# Mutating a minibinder against a bacterial DUF4258 domain-containing protein

Target sequence: MTEVEKFLDDIRSAALKKIIYTQHALDEMNTVEEMISKNEIKQVIFKGEIVEDYPEDKRGHSCLMFGISDKNRPVHVVCSPKKEHLWIITTYIPSKDKWKYDFKTRK

Starting binder, 72 residues: VEYLFTDDELERLAEALKGSEEYDSFFQAMWLLRRARAYLENGDGDPEYYRKAYENTQEILEEFREDLLRAQ

Modelled complex:
């Protein structure tokens, strides 16, 4: 099992126990243009992929995940797994100004 | 919009979560829910936005309640 596959397993295992949103993540989810649902978050976690790794994040080892939600749109989720829960640090609809058309590669 | 939470239920959930790692997350969700409802009841702002914000936040709060019930 690769380090990425193990970390993804850690993320998904933590999410199955409990998902907790930072105050920042909650605020971002309810922006006028995005309105990202908890179901879209879960779809990224369980069906998406890791596209950036942040092992030195001061909030704990975190990563950026990407997936296409059931609203047919790209969603980015920054998350960090803990023993008993997954922290959702932030989420947003990736901008074509900052991301290539695959939404996995920075411009 | 269907309002699934009373102030009494929110207070009970807050007490159950007091001191936990998820308390600040719950408190923010409760605040967002109450704000959206106040705007809808007062006719302030864009009703479509606040309806969506209320429903989105209510789904998160329902999950807090479900998680607490599973822990019993």

The site on the DUF4258 protein combined a strand (I19 to Y21), a helical face (Q23, L26, D27, M29, N30) and a loop carrying V32, M35 and I36, with lysines K18 and K38 nearby. The binder met it with its second and third helices. All structures and changes in binding described here were computed, and none was checked by measurement.

Each candidate was built on the best design so far, called the incumbent.

## 1. Y49→F

Binder Y49, in helix 3, hydrogen-bonded to the backbone of target N30 and rested against V32 and M35. In the Y49→F variant, the predicted interaction was strengthened, and it became the incumbent.

F49 gave up the hydrogen bond but lay against target N30, T31, V32 and M35. Elsewhere, binder E21 and S25 reached target H85 and W87, while a salt bridge to target K42 disappeared. The largely nonpolar patch probably suited a ring without a hydroxyl.

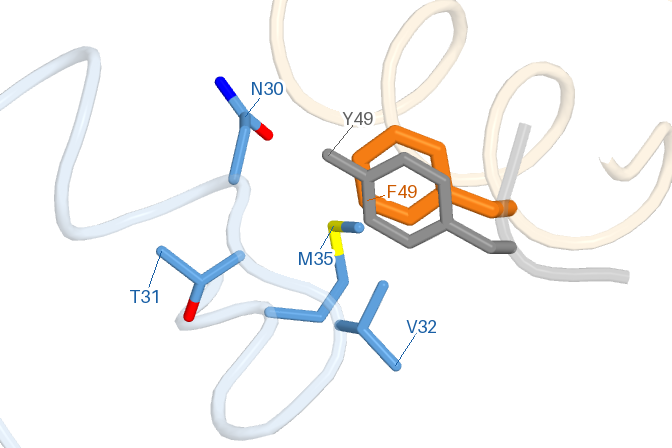
Y49→F beside target N30, T31, V32 and M35, with the old side chain gray, the new one orange and target residues blue. Throughout, dashed lines are the polar contacts of just the one model drawn; the description keeps to bonds found in a majority of the models.

## 2. F49→H

Binder F49 covered the target patch from N30 to M35. The F49→H variant was predicted to engage the target far less strongly than the incumbent did, and was dropped.

Of that patch, H49 touched only V32. A smaller, more polar ring presumably covered the hydrophobic surface poorly.

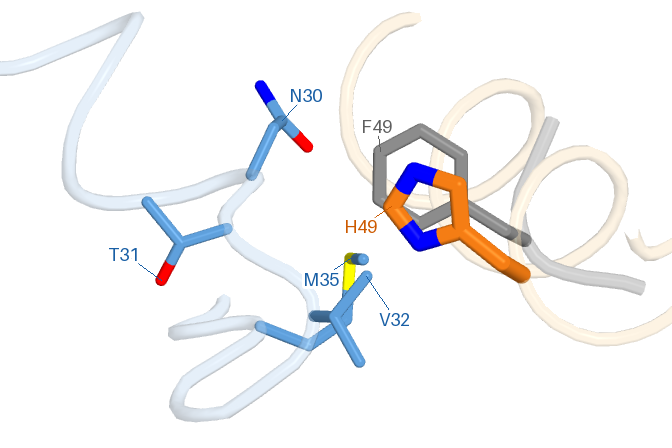
F49→H with target N30, T31, V32 and M35.

## 3. S25→V/N56→H

Binder S25, in helix 2, hydrogen-bonded to the backbone of target Y21 and touched W87. Binder N56, in helix 3, bonded to target N30 and the I36 backbone and touched M35. The pair greatly worsened modelled binding and was discarded.

The binder could not be placed reliably. Both mutations replaced hydrogen-bonding residues, so either might have been responsible.

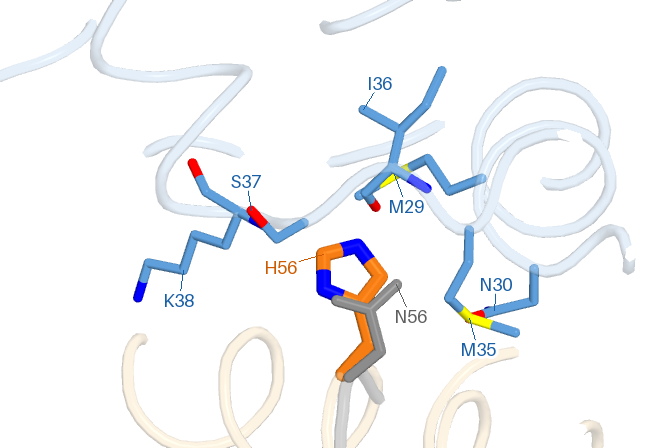
N56→H laid onto the incumbent's pose, near target N30, M35 and I36.

## 4. F64→Y

Binder F64, in helix 3, only grazed target K18 and I20. Predicted affinity following F64→Y turned out essentially unchanged, so F64 stayed.

Y64 leaned on target K18, while binder T57 lost its hydrogen bond to target N30. The added hydroxyl apparently offered no net benefit.

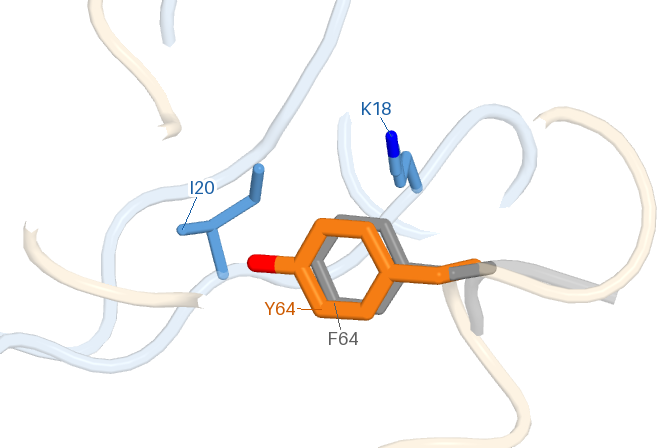
F64→Y with target K18 and I20.

## 5. E22→W/N56→W

Binder E22, in helix 2, formed a salt bridge with target K18 and touched I20, while binder N56 linked target N30 and I36. In this variant, computed recognition of the target was far poorer than in the incumbent, which remained.

No dependable binding arrangement emerged. Tryptophan cannot form the salt bridge, and its bulk may have crowded either position.

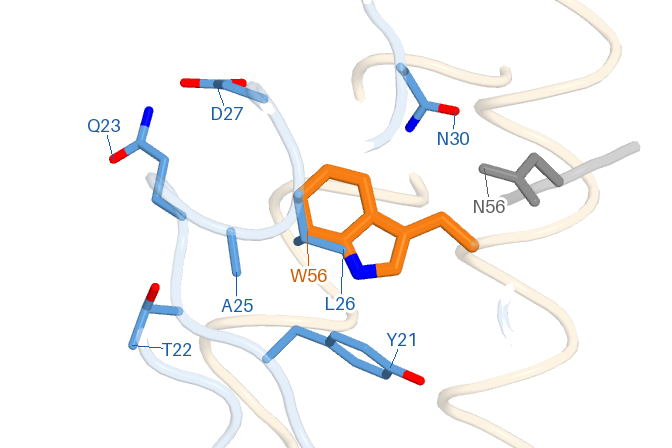
N56→W laid onto the incumbent's pose, with target Y21, Q23, L26, D27 and N30.

## 6. E59→K/D67→S

In helix 3, binder E59 shared a backbone hydrogen bond with target K38, and binder D67 paired with the charge of target K18. With E59→K/D67→S, the predicted interaction was greatly weakened, and neither mutation was kept.

The complex was too uncertain to assign contacts. Removing two acids and adding a lysine plausibly spoiled the charge match with the target's lysines.

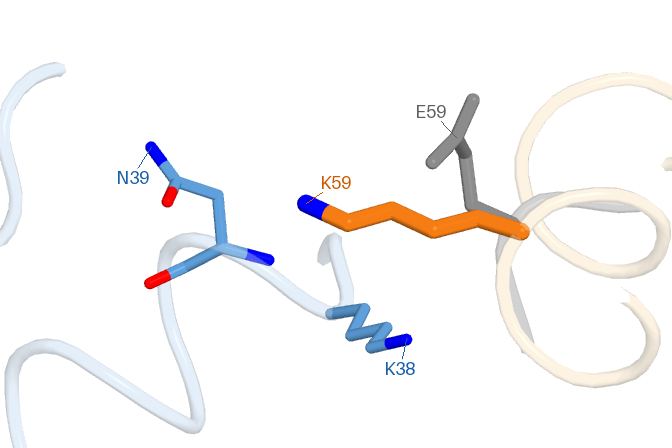
E59→K laid onto the incumbent's pose, near target K38 and N39.

## 7. N56→H

Binder N56, hydrogen-bonded to target N30 and the I36 backbone, was now mutated alone. The variant was predicted to engage the target far less strongly than the incumbent did, and was set aside.

Again the binder had no trustworthy placement. Histidine here thus sufficed for a large loss, leaving the effect of S25→V in candidate 3 unknown. Its ring probably could not reproduce the bonding geometry of asparagine's compact amide.

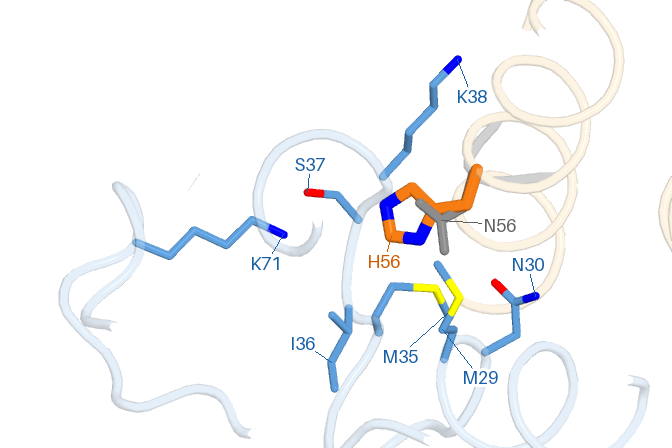
N56→H alone, laid onto the incumbent's pose, near target M29, N30, M35 and I36.

## 8. Q28→R/A53→V

Binder Q28, in helix 2, lay against target Q23 and L26, and binder A53, in helix 3, against target N30. Together these mutations improved modelled binding, and both joined F49 in the incumbent.

R28 kept glutamine's contacts and added a salt bridge to target D27, while V53 still met N30. Some packing by binder S25, F49 and N56 was lost. The new charge pair, a snugger fit from valine, or both could explain the gain.

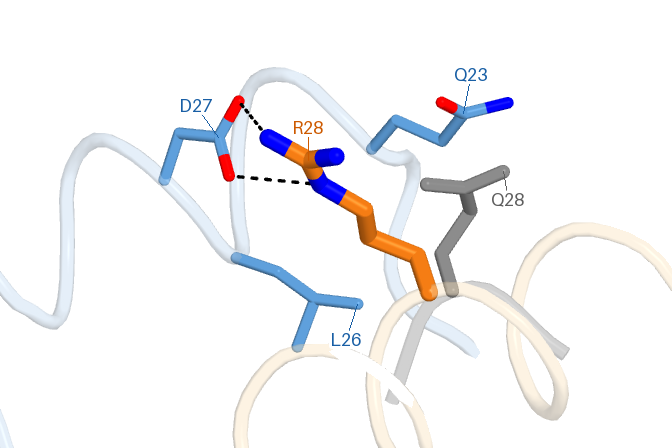
Q28→R with target Q23, L26 and D27.

## 9. R28→M/N56→Y

Binder R28 paired with target D27, and binder N56 still bonded to target N30 and I36. Predicted affinity following R28→M/N56→Y turned out much lower, so the incumbent stood.

The model gave no reliable view of the contacts. Losing the charge may have mattered, although another ring at position 56 could have been enough.

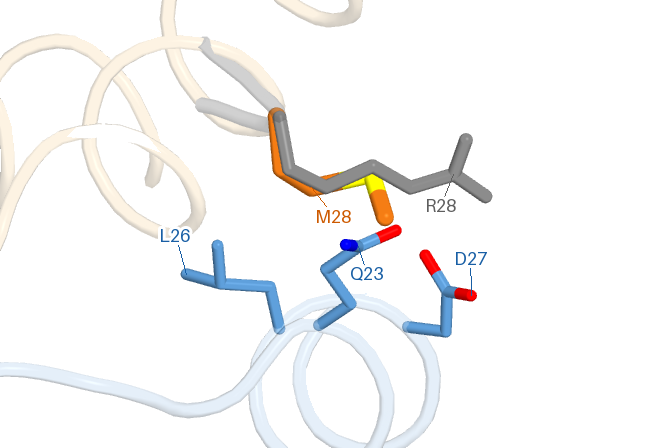
R28→M laid onto the incumbent's pose, near target Q23, L26 and D27.

## 10. V53→N/E63→F

Binder V53 touched target N30. Binder E63, in helix 3, hydrogen-bonded to the backbone of target I19 and formed a salt bridge with K38. In this variant, computed recognition was far poorer than in the incumbent, and it was rejected.

How it would sit on the target was unclear. Phenylalanine could make neither of glutamate's polar links, and asparagine tends to suit helices poorly, so both were plausible causes.

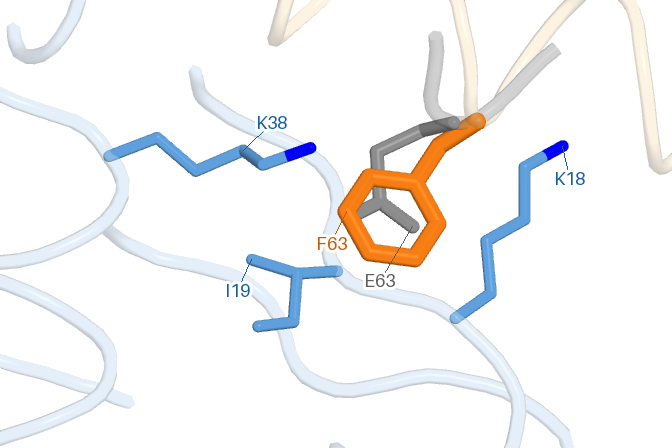
E63→F with target K18, I19 and K38.

## 11. A29→L/E63→D

Binder A29, in helix 2, scarcely reached target L26, while binder E63 engaged target I19 and K38. In the A29→L/E63→D variant, the predicted interaction was strengthened, making it the incumbent.

L29 settled against target L26 as binder L32 and I60 eased away from it. D63 lost target I19 but kept the K38 salt bridge. Leucine may have covered L26 better, and charge may have mattered more than reach at position 63, but neither mutation was tried alone.

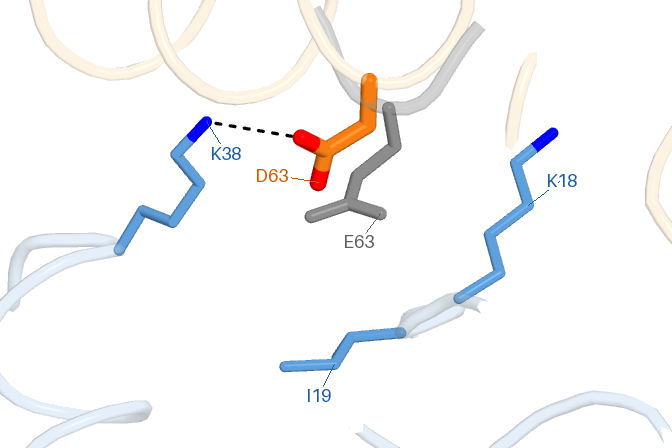
E63→D with target K18, I19 and K38.

## 12. F49→M/N56→Q

Binder F49 covered target T31, V32 and M35, and binder N56 retained its bonds to target N30 and I36. The variant was predicted to engage the target far less strongly than the incumbent did, and went no further.

M49 touched only target V32. Q56 kept asparagine's partners and added the backbone of target M29, but binder K52 and I60 lost their packing against target M35 and M29, respectively. The extra hydrogen bond seemingly could not offset a looser fit.

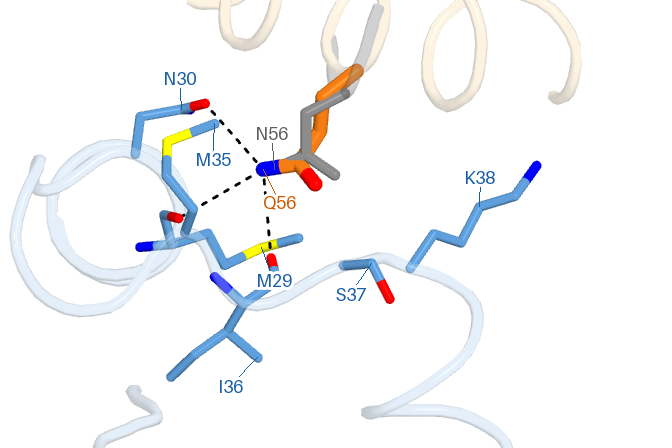
N56→Q with target M29, N30, M35 and I36.

## 13. N56→R/F64→W

Binder N56 bridged target N30 and I36, and binder F64 rested on target K18. This pair sharply worsened modelled binding and was not retained.

R56 bonded to the backbones of target M29 and I36 and touched M35, but lacked the N30 bond. W64 shifted to target I20. Binder I60 again lost target M29, suggesting that a longer residue at 56 disturbed its neighbours, though tryptophan may have contributed.

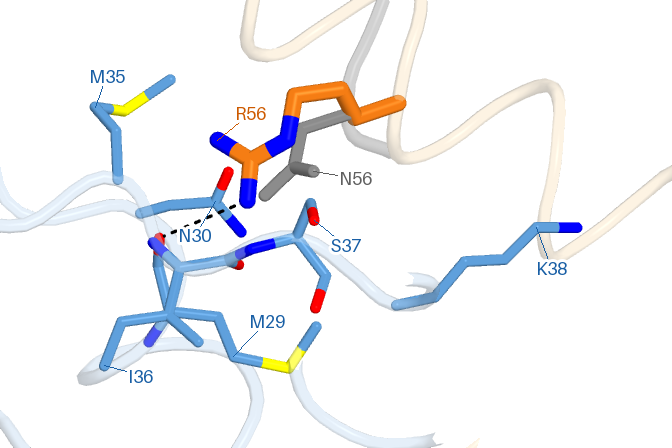
N56→R with target M29, N30, M35 and I36.

## 14. L32→T/I60→Y

Binder L32, in helix 2, brushed target L26, D27 and N30, while binder I60, in helix 3, sat against target Y21 and M29. Predicted affinity following L32→T/I60→Y turned out much lower, leaving the incumbent in place.

T32 only skimmed target N30. Y60 kept isoleucine's partners and added hydrogen bonds to the target backbone from I36 to K38, while binder E22 lost its salt bridge to target K18. These mostly richer contacts did not readily explain the loss.

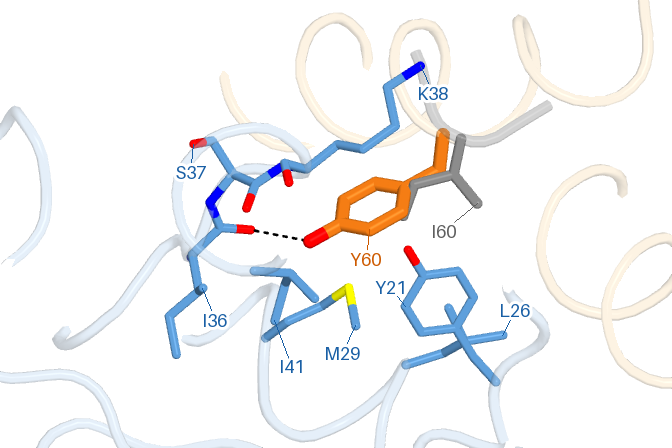
I60→Y with target Y21, M29, I36, S37 and K38.

## 15. N42→A/D46→N

Neither binder N42, in helix 2, nor D46, in the following loop, made lasting contact with the target. In this variant, computed recognition was about equal to that of the incumbent, which was kept.

The replacements made no persistent contact either, probably because both lay outside the interface.

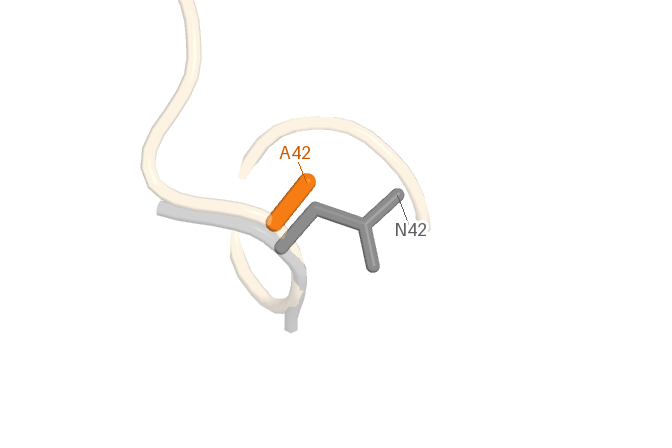
N42→A, with no target residue close enough to draw.

## 16. E21→F

Binder E21, in the loop before helix 2, hydrogen-bonded to target H85. In the E21→F variant, the predicted interaction was roughly preserved, and E21 stayed.

F21 lay against target I20 and H85, apparently trading a hydrogen bond for packing of similar worth.

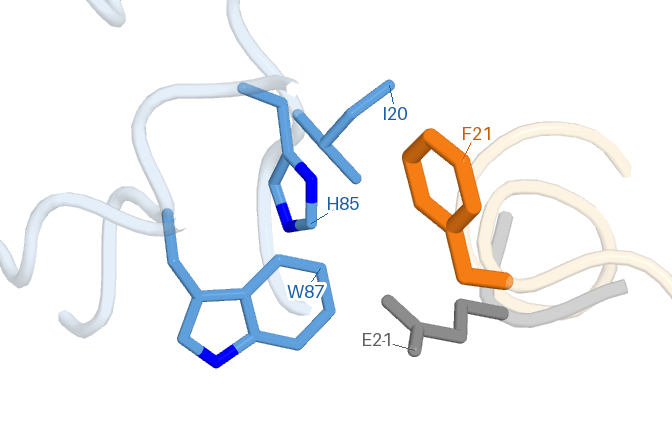
E21→F with target I20, H85 and W87.

## The resulting design and its lessons

Candidate 11 was the best overall. It carried Q28→R/A29→L/Y49→F/A53→V/E63→D and was predicted to bind far better than the starting design, with a confidently modelled interface.

Final sequence: VEYLFTDDELERLAEALKGSEEYDSFFRLMWLLRRARAYLENGDGDPEFYRKVYENTQEILEDFREDLLRAQ

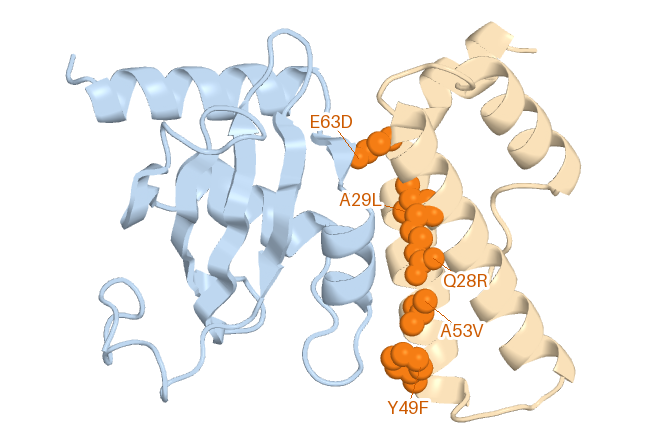
The whole final complex, with the target pale blue, the binder pale orange and side chains that differ from the start as orange spheres.

The predictions favored asparagine at binder position 56, bonded to target N30 and the I36 backbone. Every candidate replacing it fared far worse, although only histidine was tried alone. Around it, they favored nonpolar side chains: phenylalanine at 49 against target T31, V32 and M35 and, on evidence from paired mutations, leucine at 29 against L26, valine at 53 against N30 and isoleucine at 60 against Y21 and M29.

The favored design also matched charges, with binder R28 facing target D27, binder D63 facing target K38, and binder E22 and D67 facing target K18. The predictions argued against removing those acids, putting a more polar ring at 49 or enlarging residue 56, even when a substitution brought extra hydrogen bonds.